# A helical minibinder on the surface of a DUF6176 family protein

The binder covered a broad surface of its target, a DUF6176 family protein, where helices and strands presented hydrophobic side chains amid many acidic ones.

Target sequence: MVDVVLVRQPIEPGETERARELLSGARDALGDDEVVGLIQREGVYTESAFLEETDDGDYVVYYIEAEDGERVYEVFQDIVDDPDDELIREFTEVMAGEPTVADVDLLYHLVNPERPRSLPE

Starting binder: SLIDLLRLGMRYAKQGRKKEAIATYSELIEEASKDPSNYARDMGGLASIAKTLAAGKKLTRQQMAYVVQFRFLMRLNLKRR

A model of the two together, with the target as the first chain:
């Protein structure tokens, strides 16, 4: 069984390019064994982040596919150890307002059986 | 500071000292409520999540949204080290 989580986070006006740079820093995260171990403990199958630009403002959209969405939240406490205050401050300069969970139903999901894994080989 | 309270609460939680962790997170949430900045709001959100989990309770949808964001920050923190 696959759960999906879709979260929408407003970006502070004028900060879209800083948000793009900040989120792009995670592109090679799977080259890090600790990050891979975290994803495996959470039961996350895929995780994507998108930049959404609209007439009413810009947003970061997170899309997560997981074996059990509740496990993602429960593991969080065990794996957050020493948050980087400077990184948190930088993040909160670019993100405005509270994130929201989208109320969505997964209608279908197709995966090419020949899709390369996202991990480095 | 808010970050010092967060780190203290997390340390208590890792030691299995749930009552001390909850009290520390509650202090953080109260202090954060006095500060209108985005930083204080998000620190309060993080502490609220940690407090709810330490109490063995289910997260609200708003808390779940914050978890997704802080998971991302945690990944960046690991990568930058």
């Amino acid at each position: 069984m696959v759960d999906v989580v879709l979260v929408r986070q407003p970006i502070e006006p004028g900060e879209t390019e800083r948000a793009r740079e900040l989120l792009s820093g995670a592109r090679d995260a799977l080259g890090d064994d600790e990050v891979v171990g975290l994803i495996q403990r959470e039961g996350v199958y895929t995780e994507s982040a998108f930049l959404e630009e609209t007439d009413d403002g810009d947003y970061v959209v997170y899309y997560i596919e997981a074996e059990d969405g509740e496990r993602v939240y429960e593991v969080f406490q065990d794996i957050v150890d020493d948050p980087d205050d400077e990184l948190i401050r930088e993040f909160t300069e670019v993100m405005a307002g509270e994130p929201t969970v989208a109320d969505v139903d997964l209608l279908y999901h197709l995966v090419n059986p020949e899709r390369p894994r996202s991990l480095p080989e | 500071s808010l970050i010092d309270l967060l780190r203290l609460g997390m340390r208590y939680a890792k030691q299995g000292r749930k009552k001390e962790a909850i009290a520390t997170y509650s202090e953080l949430i109260e202090e954060a409520s006095k500060d209108p900045s985005n930083y204080a709001r998000d620190m309060g959100g993080l502490a609220s999540i940690a407090k709810t989990l330490a109490a063995g309770k289910k997260l609200t949808r708003q808390q779940m949204a914050y978890v997704v964001q802080f998971r991302f920050l945690m990944r960046l923190n690991l990568k930058r080290r």

Binder helix 4 lay across the target's strands and neighbouring helices, helix 3 reached from target Phe76 to Thr92, and helix 1 met the loop around target Asp82. All structures and binding outcomes here were computed, with no affinity measurements behind them. Each mutant was made from, and compared with, the best design so far, the incumbent.

## Across the three contact helices

Relative to the starting design, A13S/M64L gave an equivalent predicted binder. Ala13 had only grazed target Gln77, and serine found no lasting partner. Leu64 rested on target Tyr73 as methionine had, so either hydrophobic side chain seemed adequate. Neither replacement was kept.

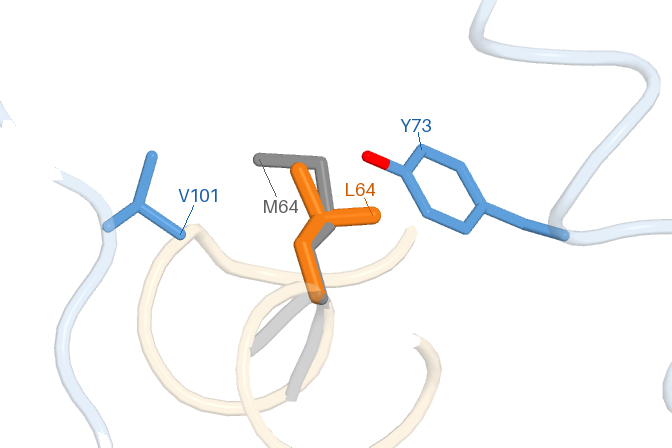
M64L beside target Tyr73 and Val101, with the old side chain gray, the new one orange and target residues blue. Each close-up shows one of several predicted models, with close polar atoms joined by dashes; the text counts only contacts that most of the models share.

The takeaway for D42Y was that predicted binding improved. On helix 3, aspartate had touched only target Thr92, whereas tyrosine also reached Phe91. A ring probably suited this partly hydrophobic patch better than a short, charged group. This mutant became the incumbent.

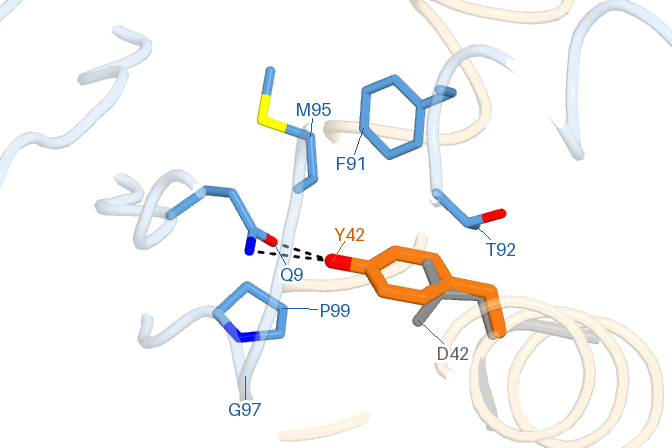
D42Y with target Phe91, Thr92 and Met95.

L73Q/L76D greatly weakened predicted binding and was dropped. Both helix 4 leucines had lain against target Leu87, with Leu73 also meeting Phe91 and Leu76 meeting Ala26. The mutant could not be placed reliably, leaving its contacts unknown. Burying polar groups here was probably costly, though the two effects could not be separated.

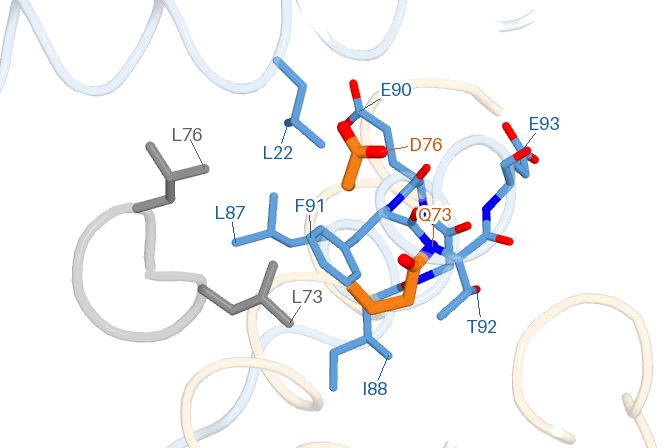
L73Q/L76D laid onto the earlier design's pose, near target Leu22, Leu87 and Phe91.

Against the incumbent, L46P made a far poorer predicted binder. Leu46 had held no persistent target contact, and proline merely brushed target Phe76, so contacts explained little. More likely, proline distorted helix 3, since it cannot donate a backbone hydrogen bond.

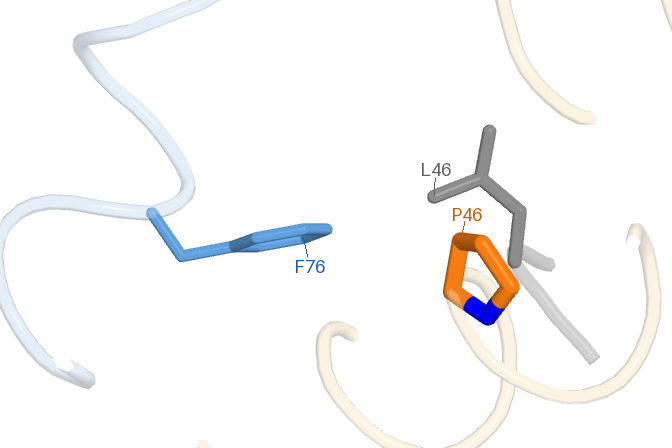
L46P beside target Phe76.

For R7Q/I49A/F72L, modelled binding held steady. Gln7 made a hydrogen bond to target Asp82 in place of a salt bridge, and Ala49 no longer reached target Phe76. Leu72 kept target Leu23 but exchanged Ala26 and Phe91 for Tyr62. The replacements were tolerated together but not carried forward.

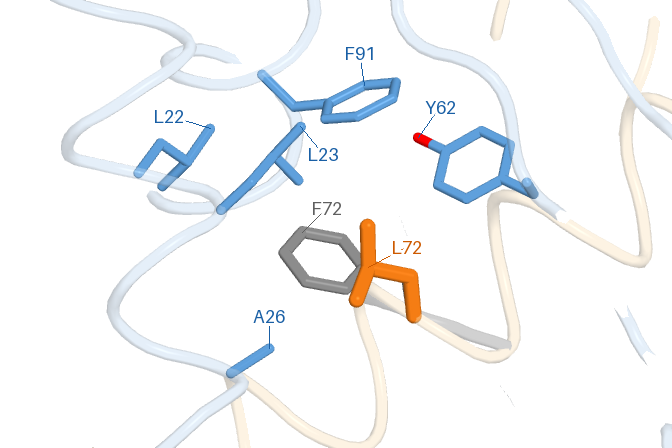
F72L among target Leu23, Ala26, Tyr62 and Phe91.

## Helix 3 against target Asp85 to Glu98

Y42W/L46W/I49V improved predicted binding. Trp42 retained target Phe91 and Thr92, extended to Met95 and Ala96, and hydrogen-bonded to Glu98. Trp46 reached target Ile88, which leucine had not, while Val49 stayed on target Phe76. The large rings plausibly covered more hydrophobic surface, but no single replacement could claim the gain. All three passed into the new incumbent.

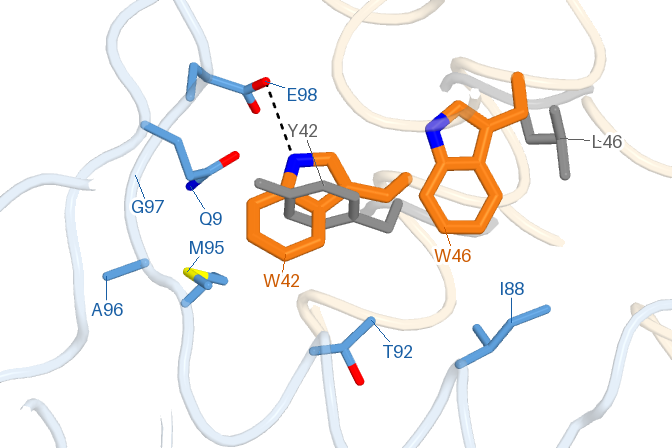
Y42W and L46W with target Ile88, Thr92, Met95 and Glu98.

Compared with that design, Y39N was predicted to bind far more poorly. Tyr39 had hydrogen-bonded to target Asp85 while lying along Asp85, Ile88, Arg89 and Thr92. Asparagine kept only Thr92, apparently being too short to span that stretch, so tyrosine stayed.

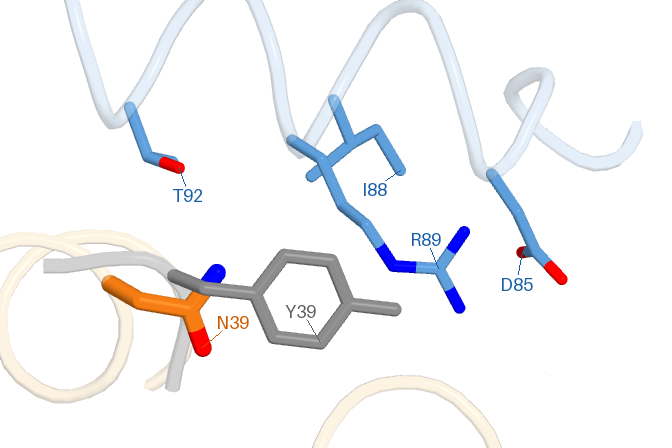
Y39N facing target Asp85, Ile88, Arg89 and Thr92.

## Around target Glu98, Tyr73 and Phe76

The upshot of Q62Y/Y66K/R71Q was little change in predicted binding. Binder Tyr62 hydrogen-bonded to target Glu98, and Lys66 formed a salt bridge there in place of tyrosine's packing and hydrogen bond. Gln71 gave up salt bridges to target Glu42 and Glu47 for a hydrogen bond to the Val72 backbone. Gains and losses may have cancelled, and the incumbent stood.

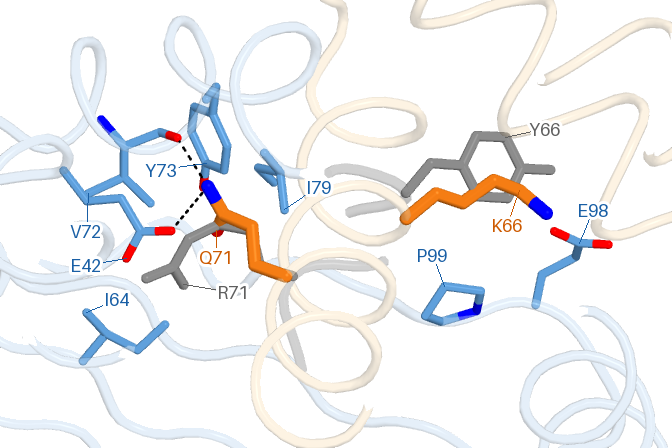
R71Q and Y66K with target Glu42, Val72, Glu98 and Pro99.

W42D/Q62E/V67S had no appreciable effect on computed binding and was not kept. Asp42 retained only target Thr92, Glu62 sat near the like charge of target Glu98, and Ser67 lost target Phe76 but hydrogen-bonded to the Tyr73 backbone. The contacts did not explain why so much lost packing was tolerated.

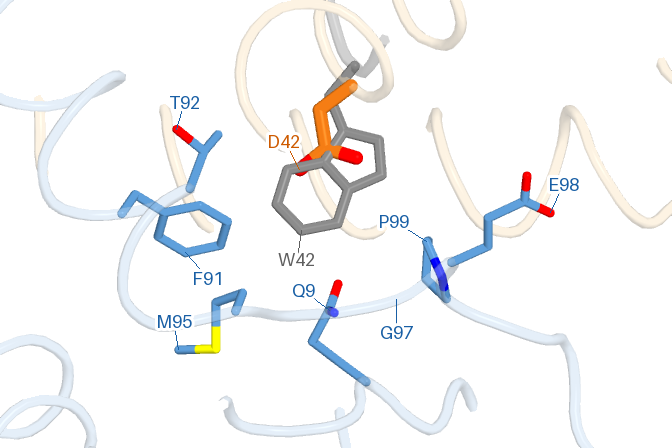
W42D near target Phe91, Thr92, Met95 and Glu98.

Relative to the incumbent, A50L gave a poorer predicted binder. Alanine already touched target Phe76, and leucine added Gln77, but binder Asn38 and Trp42 lost hydrogen bonds to target Thr92 and Glu98, respectively. The extra bulk may have nudged helix 3 out of position.

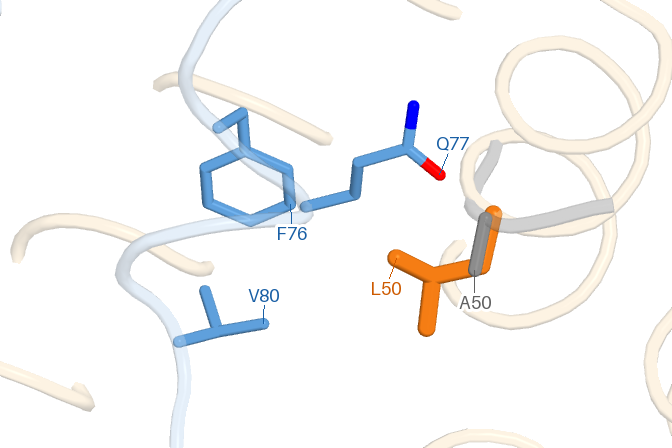
A50L beside target Phe76, Gln77 and Val80.

## Around target Leu87 and Ile88

With L76M, predicted binding held level. Methionine kept target Leu22 and Leu87, left Ala26, and reached Leu23 and Phe91. This hydrophobic patch seemed to accept either shape, and leucine was retained.

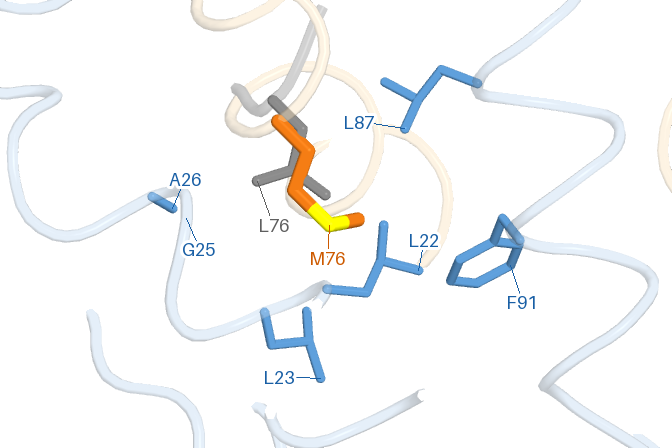
L76M among target Leu22, Leu23, Leu87 and Phe91.

Y39R sharply weakened modelled binding and was rejected. Arginine formed a salt bridge with target Asp85 and still touched Ile88 and Thr92, but lost tyrosine's contact with Arg89. Taken with the asparagine result, this suggested that the site favored a flat ring bearing a hydroxyl, for which a complementary charge was no substitute.

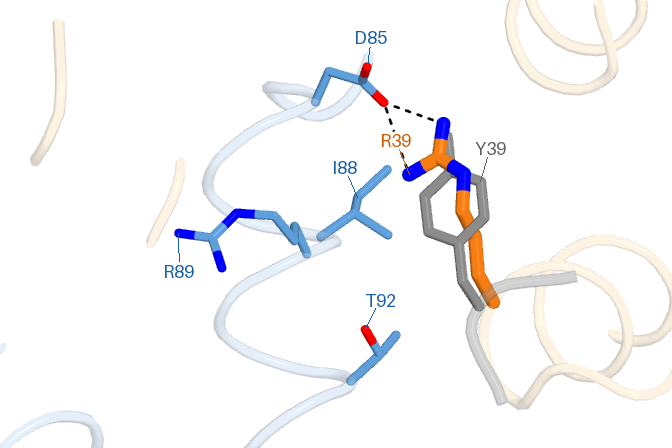
Y39R facing target Asp85, Ile88, Arg89 and Thr92.

## The target's strands and their flanking helices

Set against the incumbent, V67A/Q69M made a better predicted binder. Ala67 kept target Tyr73 but lost Phe76. Met69 traded glutamine's hydrogen bond to target Gln9 for packing against it, retained Phe91 and Pro99, and added Val7. A flexible nonpolar chain plausibly suited these surroundings, although neither replacement was tested alone. Both were carried forward.

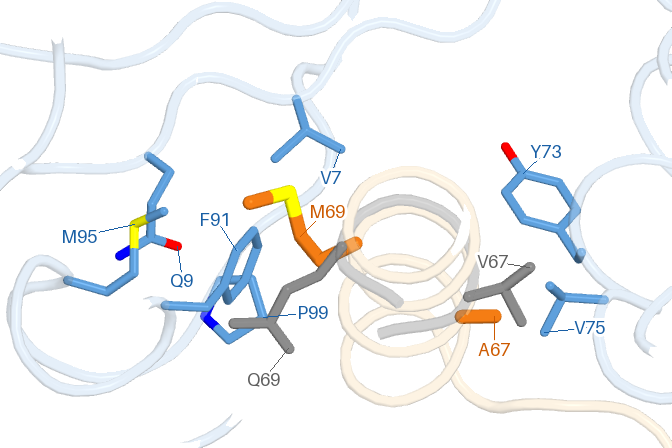
Q69M and V67A with target Val7, Gln9, Tyr73 and Phe91.

The takeaway for R75N/L76H was that predicted binding deteriorated. Arg75 had formed salt bridges with target Glu42 and Glu47, which asparagine scarcely reached. His76 stayed on target Leu23 and Ala26 but lost Leu87 and Phe91. Lost charge pairing, lost hydrophobic packing or both could have been responsible.

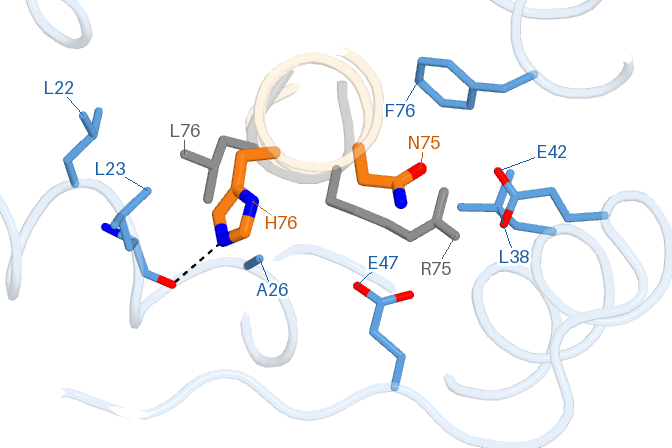
L76H and R75N with target Leu23, Ala26, Glu42 and Glu47.

W42N weakened predicted binding. Tryptophan had spread over target Gln9, Phe91, Thr92, Met95 and Pro99 and hydrogen-bonded to the Gly97 backbone, whereas asparagine held only Thr92. Like D42Y, this single replacement argued for an aromatic ring here. In the level result for W42D/Q62E/V67S, the accompanying replacements or the different background may have masked its value.

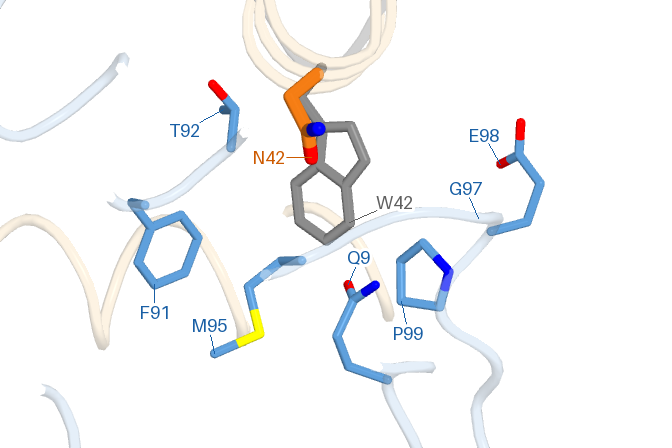
W42N near target Gln9, Phe91, Thr92, Met95 and Gly97.

Relative to the incumbent, W46F/R75T was a poorer binder in the prediction. Trp46 had rested on target Ile88, Phe91 and Thr92, while phenylalanine only skimmed Phe76 and Ile88. Thr75 lost the salt bridges to target Glu42 and Glu47. Both side chains seemed too short for their old partners, but their shares of the loss were unresolved.

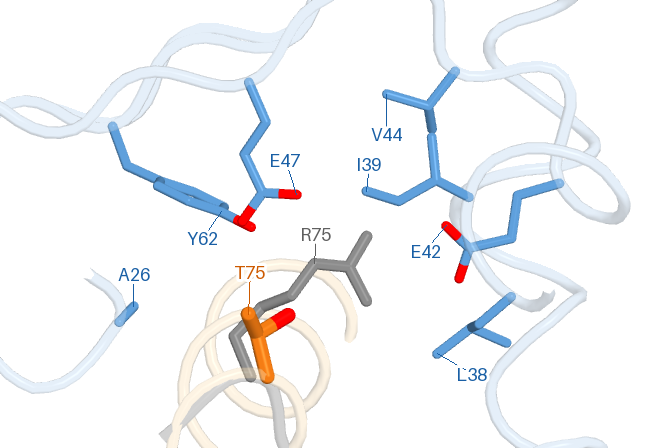
R75T with target Ala26, Glu42 and Glu47.

For F70Y/L73P, computed binding declined, leaving the incumbent in place. Tyr70 kept target Phe76 but exchanged Val75 and Ile79 for Val80. Pro73 held target Phe91 while losing Leu87 and Ile88. Proline may also have strained helix 4, though a cost from the new hydroxyl could not be excluded.

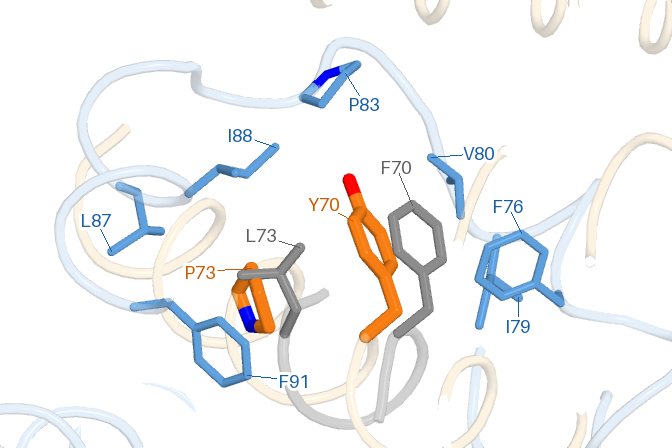
F70Y/L73P with target Phe76, Val80, Leu87 and Phe91.

## What this surface wants from a binder

The best design carried D42W/L46W/I49V/V67A/Q69M and was predicted to bind far better than the start, with a confidently modelled interface.

Final binder: SLIDLLRLGMRYAKQGRKKEAIATYSELIEEASKDPSNYARWMGGWASVAKTLAAGKKLTRQQMAYAVMFRFLMRLNLKRR

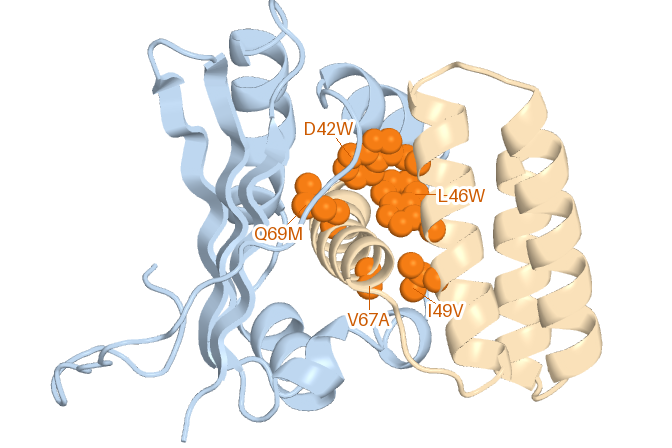
The whole final complex, with the target pale blue, the binder pale orange and side chains that differ from the start as orange spheres.

On binder helix 3, the predictions favored aromatic side chains. Single replacements gave the clearest support to Tyr39, spanning target Asp85 to Arg89, and to a large ring at position 42, over target Phe91, Thr92 and Met95. Binder position 50, facing target Phe76, did better as alanine than as leucine. Trp46 against target Ile88 was also favored, though only in combination.

On helix 4, the predictions favored nonpolar side chains around target Phe91, namely Met69, Leu73 and leucine or methionine at 76, together with Arg75 paired to target Glu42 and Glu47. Most of that evidence came from combined replacements. Binder positions 62, 64, 66, 67, 71 and 72 tolerated the alternatives tried.

The changes to avoid, by these predictions, were proline within the contact helices, polar or charged groups at binder positions 73 and 76, and giving up Tyr39, even in return for a salt bridge.